# Editing a nanobody against a Leptospiraceae protein

The target is the polymerase nucleotidyl transferase domain-containing protein from a Leptospiraceae bacterium.

Target sequence: MIPPFNTHPLVRQYNDIKKYFRKYETDLSRERIHEFREYARLIDLANMHVAFDITGSLNFGMTVDQSDVDVVLYVHCDDHGLTECTRDNCGKFRDIETQILQTLIRAYAARRHDLQIIDCVNLTLLGHELDRGNAEADIVLRFAFYRSICRSINAALLRPYHLKLQNNSQLVEDLKPHLFAVFDGLCNSSQHRLSMRKYQERLRAMDVAIPDSILTQIRNHLDDFADYDRNEEVLGRLHE

Starting nanobody, numbered sequentially along its chain: EVQLVESGGGLVQAGGSLRLSCVASGITRSMKEQAWYRQPPGNERDWVATILKDVTLEADSVKGRFTVSRDNAKNTLYLQMNSLEPEDTATYYCWDKNRNIWGQGTLVTVSS

Here is the predicted structure of the unmutated complex.
């Protein structure tokens, strides 16, 4: 599927840079992607259907042994009314997370990485808000963002919702300023800049000489946002 | 700089119970994954139980009898051991996976 909003320069730049790093995808990244396919399959055997959107270093194919794995969970849920799924209100989310973490513990006792589900997108609520064409619904904006830049596991589950978004031209137009503000915030973040530096270091550790043209693309992507590094605690989070 | 100290081991009759504690000292940042291992006399270390965030898993050989838990406010990991059997005799170690550090161990002896 073509990423939504890929005609916008920030979205295109992000995906072009990601495509370059993906050419040198690590064996460990491939293993981690396979693990999430297995989680989705095992959860499907329990008659629950999930998809994942991959974020962070895994999205870029640049995972190293100690890299945390950060993902978005997609699941249908109406157990607590038509509301967002949180760990506090959603037993289904907690049960899925428990099953994934128990599988991780059992299969990979010697592993160094941690796994974090950073968002749970309730597909039942998402479908409702997409049908309403609600550009003010946070869940719609988050979905549009993830579909623009993330790798997906079990993407077939997401296809009906992607089509609802793609086929509603008024919703697409109404979302543009919101989505592009989110991308502007991402590109301004010290966290994003630091990730780009780490991925470059990882390529150099693999004896890949990064062409000057690619270094220029990365720098141009980041240059409008250089001042944020001096005021952010992102470096503290890296040393966690 | 972080140290792990186990306690609560000792001699107990078969069928009895013990609770092991593992206190972390020093500068303890987020300790997301912690585990108990045991080393029976003359054998290698065996995994007993893990806690990762709020999720627990115990080895099949101890499932239903042993329970891992922790108190993050006290930086303490626990292992509640019930229905003890002579084959549970071992030195029990706690492990902080994120820092790859081990405690000194505490001996549990289960007499028949």
């Amino acid at each position: 599927m073509i990423p939504p909003f890929n005609t916008h320069p920030l979205v295109r730049q992000y995906n072009d840079i990601k495509k370059y790093f993906r050419k040198y995808e690590t064996d460990l990244s491939r293993e981690r992607i396979h693990e999430f396919r297995e989680y989705a399959r095992l959860i499907d055997l329990a008659n629950m259907h999930v998809a994942f959107d991959i974020t962070g270093s895994l999205n870029f194919g640049m995972t190293v042994d100690q890299s945390d794995v950060d993902v978005v969970l997609y699941v249908h849920c109406d157990d607590h009314g038509l509301t967002e799924c949180t760990r506090d209100n959603c037993g289904k989310f907690r049960d899925i997370e428990t099953q994934i973490l128990q599988t991780l513990i059992r299969a990979y006792a010697a592993r160094r990485h941690d796994l974090q589900i950073i968002d749970c997108v309730n597909l039942t609520l998402l479908g409702h808000e997409l049908d309403r064409g609600n550009a003010e619904a946070d869940i719609v904006l988050r979905f549009a963002f993830y579909r623009s830049i993330c790798r997906s596991i079990n993407a077939a589950l997401l296809r009906p919702y992607h089509l609802k978004l793609q086929n509603n031209s008024q919703l697409v137009e109404d979302l543009k300023p919101h989505l592009f503000a989110v991308f502007d915030g991402l590109c301004n973040s010290s966290q994003h800049r630091l990730s780009m530096r780490k991925y470059q270091e990882r390529l150099r550790a693999m004896d890949v000489a990064i062409p000057d043209s690619i270094l220029t693309q990365i720098r141009n992507h980041l240059d409008d946002f250089a001042d944020y590094d001096r005021n952010e605690e992102v470096l503290g989070r890296l040393h966690e | 700089e972080v140290q792990l100290v186990e306690s609560g081991g000792g001699l107990v009759q078969a069928g009895g119970s013990l609770r092991l504690s593992c206190v972390a000292s020093g500068i303890t940042r987020s300790m997301k994954e912690q585990a108990w291992y045991r080393q029976p006399p003359g054998n290698e270390r065996d995994w007993v139980a893990t806690i990762l965030k709020d999720v627990t898993l115990e080895a099949d050989s101890v499932k239903g009898r042993f329970t891992v838990s922790r108190d993050n406010a006290k930086n303490t990991l626990y292992l509640q051991m019930n229905s003890l059997e002579p084959e549970d005799t071992a030195t029990y170690y706690c492990w902080d996976k994120n820092r790859n550090i081990w405690g000194q161990g505490t001996l549990v002896t289960v007499s028949s």

Every structure and outcome here comes from prediction, and none has been measured.

## 1. V55T

Problem: What happens when V55T puts a hydroxyl into the binder's CDR2?

Solution: The variant is predicted to be very harmful and is dropped. Binder V55 rests against target T98, L101 and Q102, whereas threonine yields no reliable pose. The two side chains are similarly shaped, so added polarity is the likely cause.

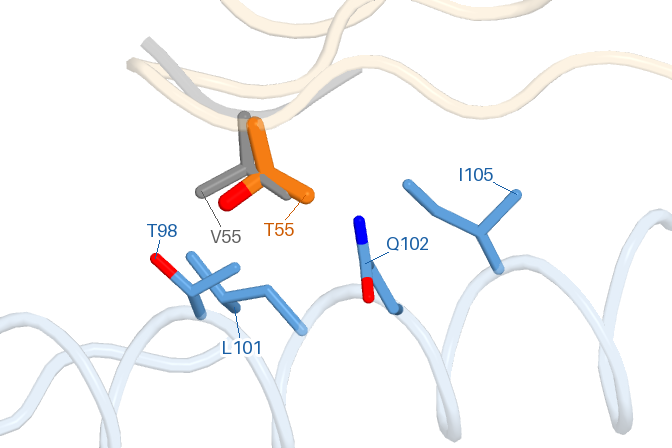
V55T overlaid on the parent pose, with the old side chain gray, the new one orange, and target T98, L101, Q102 and I105 blue. Each close-up shows one of several predicted models, with close polar atoms joined by dashes; the discussion ignores those that don't recur across predictions.

## 2. L52D and L57Y

Problem: How do L52D and L57Y fare together?

Solution: They come out far behind in the prediction. Binder L52 touches target L101 and I105, and binder L57 touches target Q102, I105 and R106. The variant cannot be placed confidently. A charge beside hydrophobic residues or a bulky ring could be responsible.

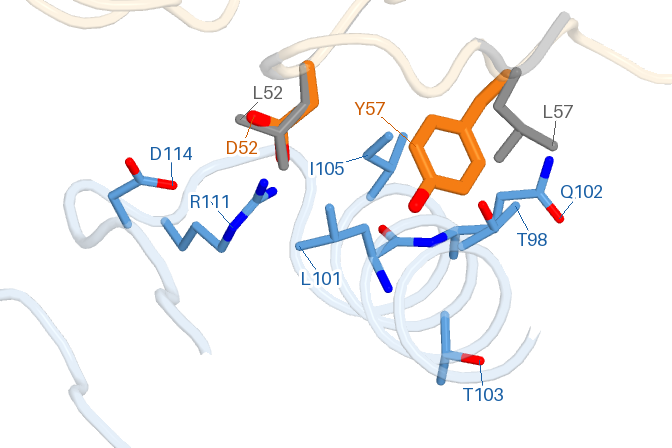
L52D and L57Y overlaid on the parent pose, near target L101, Q102 and I105.

## 3. K53R

Problem: Does K53R, which keeps the positive charge, make a difference?

Solution: It is predicted to be helpful and joins the parent sequence. Binder R53 keeps lysine's hydrogen bond to the target L115 backbone and adds a salt bridge with target D114, probably because its broad guanidinium group can serve both. Binder K97 loses its packing against target R111.

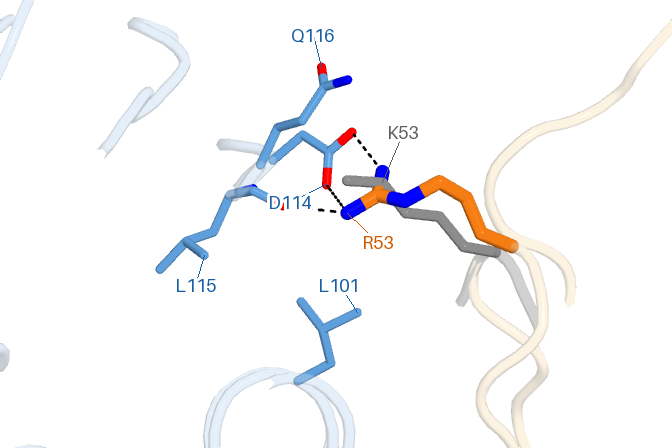
K53R with target L101, D114, L115 and Q116.

## 4. L57R

Problem: What does arginine do further along CDR2, in L57R?

Solution: The variant is a far poorer predicted binder, with no dependable pose. Binder L57 lies against target Q102, I105 and R106, so arginine may both crowd this helix and repel R106.

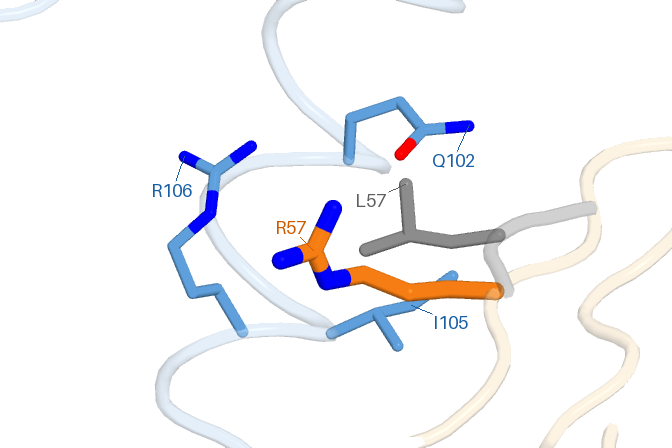
L57R with target Q102, I105 and R106.

## 5. E33W and K97D

Problem: What follows from E33W in CDR1 with K97D in CDR3?

Solution: The pair is predicted to destabilize the complex greatly. Both original residues touch target Y108. Binder E33 forms a salt bridge with target R111, and binder K97 hydrogen-bonds to that arginine's backbone. The variant has no trustworthy pose, and neither edit can be blamed alone.

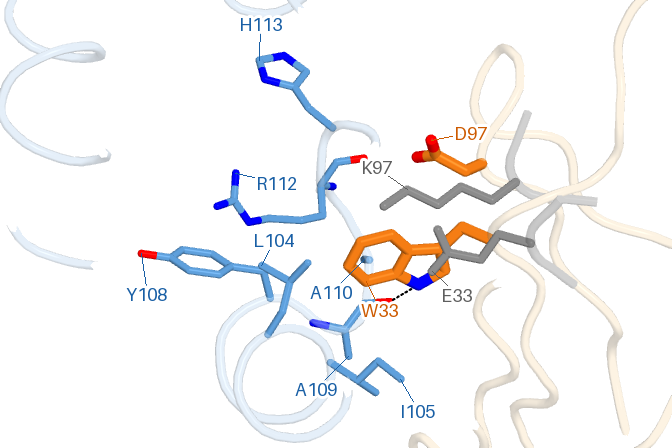
E33W and K97D with target I105, Y108, R112 and H113.

## 6. E33S

Problem: What if E33S alone installs a small, neutral side chain?

Solution: It falls far behind in the prediction, leaving the binder's placement uncertain. Serine lacks the reach and charge to pair with target R111, which suggests that the salt bridge is an anchor.

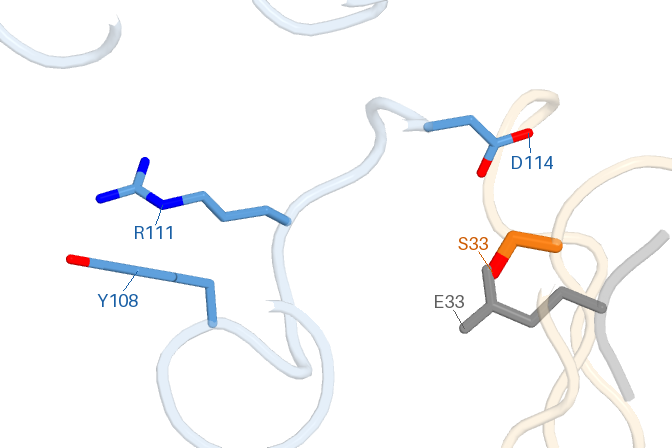
E33S with target Y108, R111 and D114.

## 7. L52I and L57Y

Problem: How does L57Y do when paired with L52I?

Solution: The combination is predicted to be very harmful and gives no convincing pose. Both binder leucines contact target I105. Tyrosine is a suspect, since variant 2 shares it, but isoleucine's different branching could also disturb the fit.

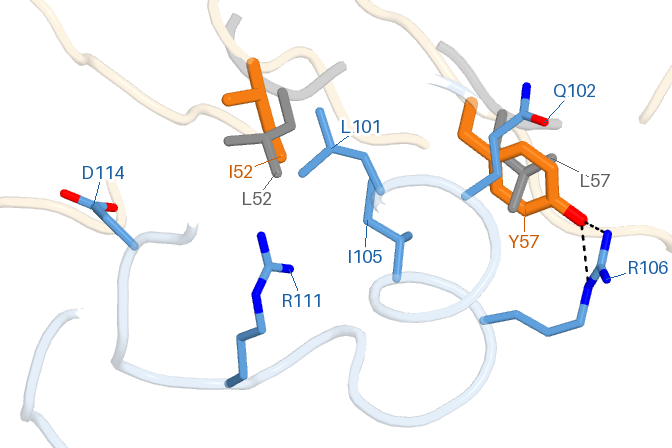
L52I and L57Y with target L101, Q102, I105 and R106.

## 8. T50I

Problem: What does T50I, a more hydrophobic choice in CDR2, bring?

Solution: It is predicted to be harmless, with no real gain, and is not kept. Binder T50 touches target I105, and isoleucine also reaches target A109. Binder W47 and K97 gain contacts too, so extra contacts alone do not ensure improvement.

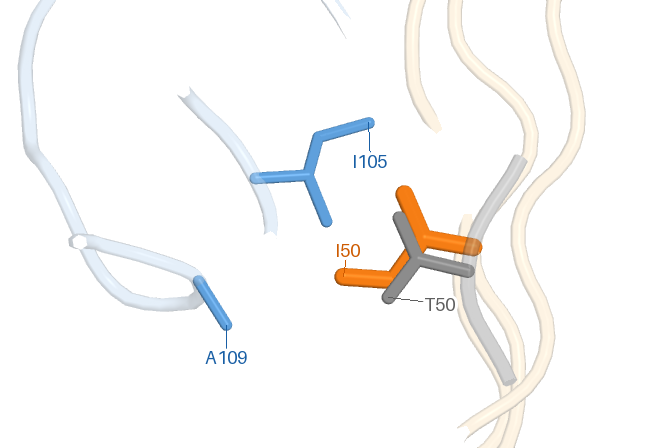
T50I with target I105 and A109.

## 9. T56K and K97N

Problem: Suppose T56K adds a charge to CDR2 while K97N removes one from CDR3. What results?

Solution: A much poorer predicted binder results, without a reliable pose. Binder T56 hydrogen-bonds to target Q102 through its own backbone, which lysine could in principle preserve. Shortening binder K97 may cost its contacts with target Y108 and R111, but the edits are not separated.

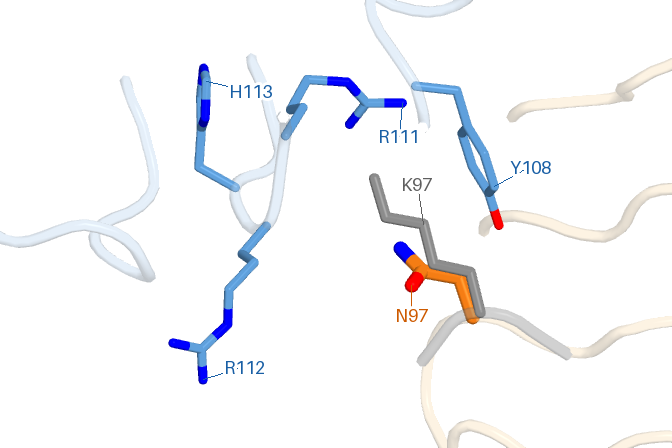
K97N overlaid on the parent pose, near target Y108, R111, R112 and H113.

## 10. T50R

Problem: How does the interface respond to T50R?

Solution: The edit is predicted to destabilize the complex severely. Like isoleucine, binder R50 keeps target I105 and adds A109, so the contacts do not explain the difference. Placing a large, charged group on this nonpolar patch may be costly.

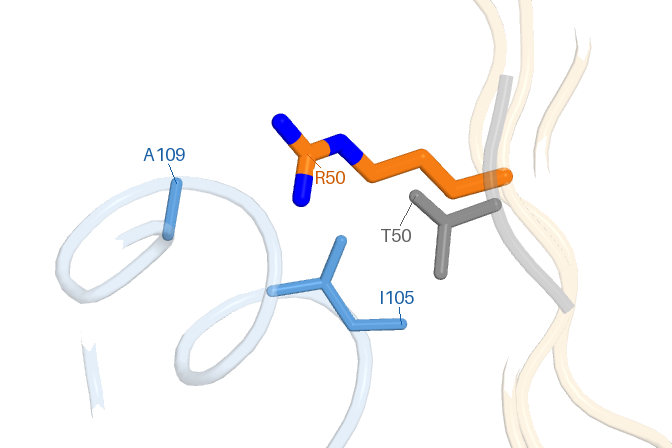
T50R with target I105 and A109.

## 11. L52Y

Problem: What is the effect of an aromatic ring, introduced by L52Y?

Solution: The variant comes out behind in the prediction. Binder Y52 retains leucine's contacts with target L101 and I105, reaches R111, and hydrogen-bonds to D114 and the L115 backbone. These gains do not account for the loss, though the ring may fit less comfortably.

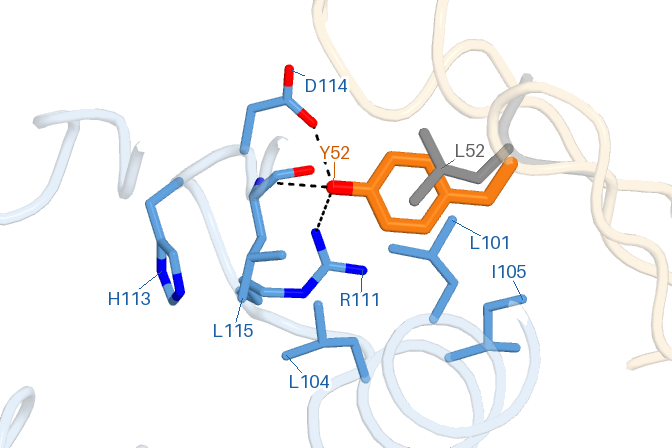
L52Y with target L101, I105, R111, D114 and L115.

## 12. L57A and R99S

Problem: What happens when L57A in CDR2 and R99S in CDR3 both shorten side chains?

Solution: This is a far better predicted binder, and both edits enter the parent sequence. Binder A57 keeps target I105 and R106 but releases Q102. The pose shifts, bringing binder framework residue W47 against target R106 and A109, perhaps because alanine makes room. Binder R53 leaves target D114 and L115 and approaches the like-charged R87. Binder position 99 has no consistent target contact before or after.

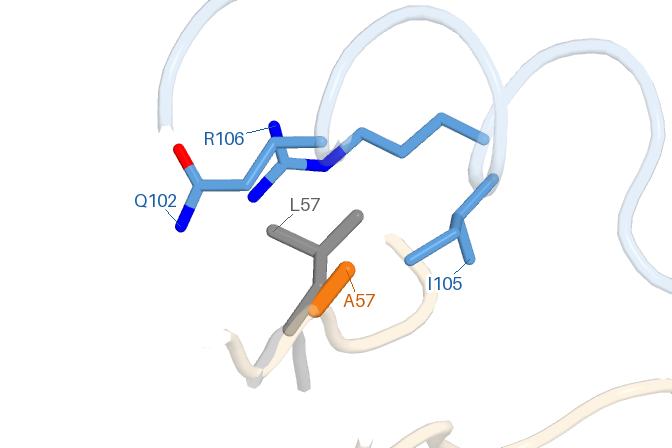
L57A with target Q102, I105 and R106.

## 13. A57L

Problem: What if A57L restores leucine while binder S99 stays?

Solution: The reversal is predicted to be very harmful, so alanine remains. Leucine regains target Q102, the pose shifts, and binder R53 returns to target D114 and L115, while binder W47 loses target R106 and A109. This isolates position 57 and points to alanine as the main source of the previous gain.

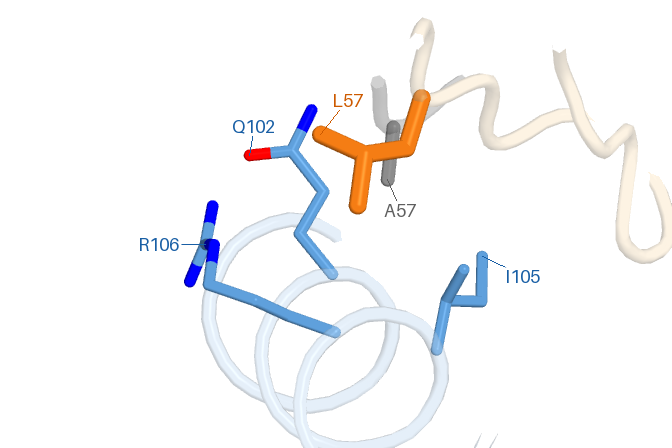
A57L with target Q102, I105 and R106.

## 14. N100L

Problem: Does N100L in CDR3 change the outcome?

Solution: It comes out about level in the prediction and is not adopted. Binder N100 touches target R112, while leucine finds no lasting partner, suggesting that this contact contributes little.

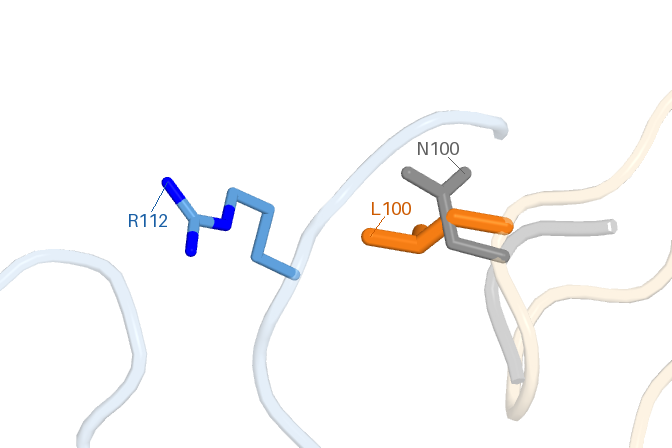
N100L with target R112.

## 15. R53E and V55I

Problem: How does a charge reversal, R53E, combine with V55I?

Solution: The pair is predicted to be harmless but no better, and the parent sequence stands. Binder R53 now has a salt bridge with target E97 but sits near target R87, whereas glutamate holds no regular contact. Binder I55 keeps target T98 and L101 and adds Q102. Losing an attraction and a repulsion may balance out, or the edits may offset each other.

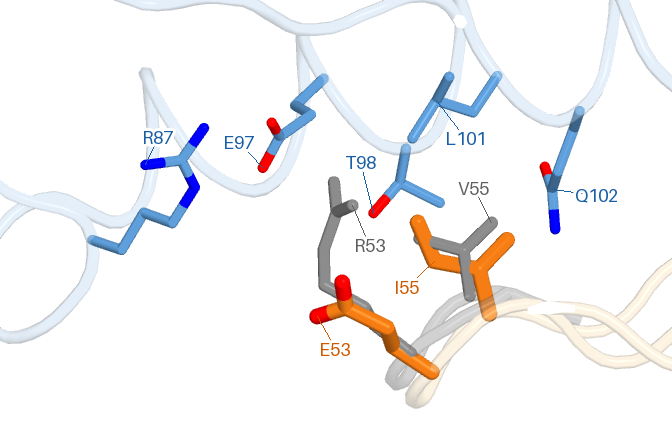
R53E and V55I with target R87, E97, T98, L101 and Q102.

## 16. V55S and K97F

Problem: What do V55S and K97F do together?

Solution: They are predicted to destabilize the complex sharply, and no credible pose emerges. Serine offers less nonpolar surface to target T98 and L101. Phenylalanine cannot reproduce binder K97's salt bridge with target D114 or its hydrogen bond to the target H113 backbone. Either loss could matter.

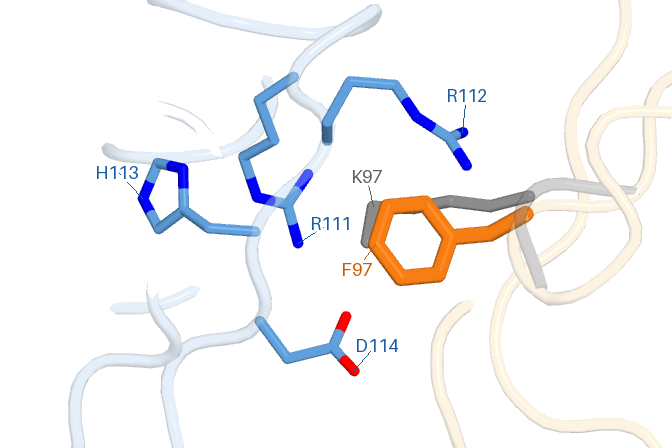
K97F overlaid on the parent pose, near target R111, R112, H113 and D114.

## What this target wants from a binder

The best design is variant 12, carrying K53R, L57A and R99S. It comes out far ahead of the start in the prediction, with a confidently modelled interface.

Final sequence: EVQLVESGGGLVQAGGSLRLSCVASGITRSMKEQAWYRQPPGNERDWVATILRDVTAEADSVKGRFTVSRDNAKNTLYLQMNSLEPEDTATYYCWDKNSNIWGQGTLVTVSS

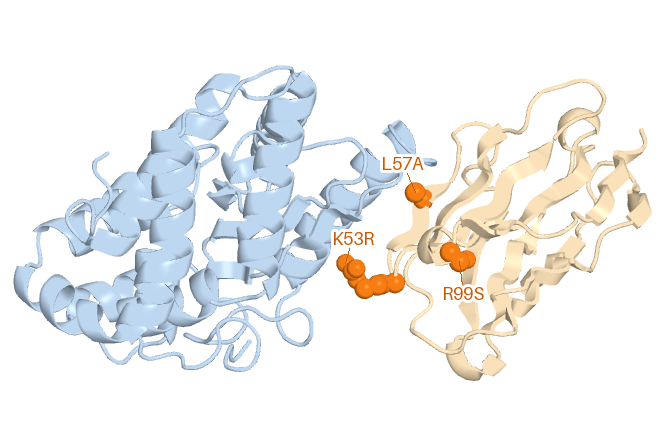
The final complex, with the target pale blue, the binder pale orange, and the side chains from K53R, L57A and R99S as orange spheres.

The predictions favor compact, nonpolar side chains against the target helix bearing L101 and I105. Binder position 52 prefers leucine to tyrosine, and position 55 prefers valine to threonine, with isoleucine tolerated alongside R53E. Position 50 accepts threonine or isoleucine. Alanine does best at 57, apparently by letting binder W47 settle against target R106 and A109.

Beyond the helix, the predictions favor complementary charges: binder E33 facing target R111, and probably binder K97 facing target D114, although K97 is never edited alone. Arginine at binder position 53 helps in the earlier pose but seems less important after the shift.

The choices to avoid in the binder, by these predictions, are arginine at 50, bulk at 57, polarity at 55 and loss of the acid at 33.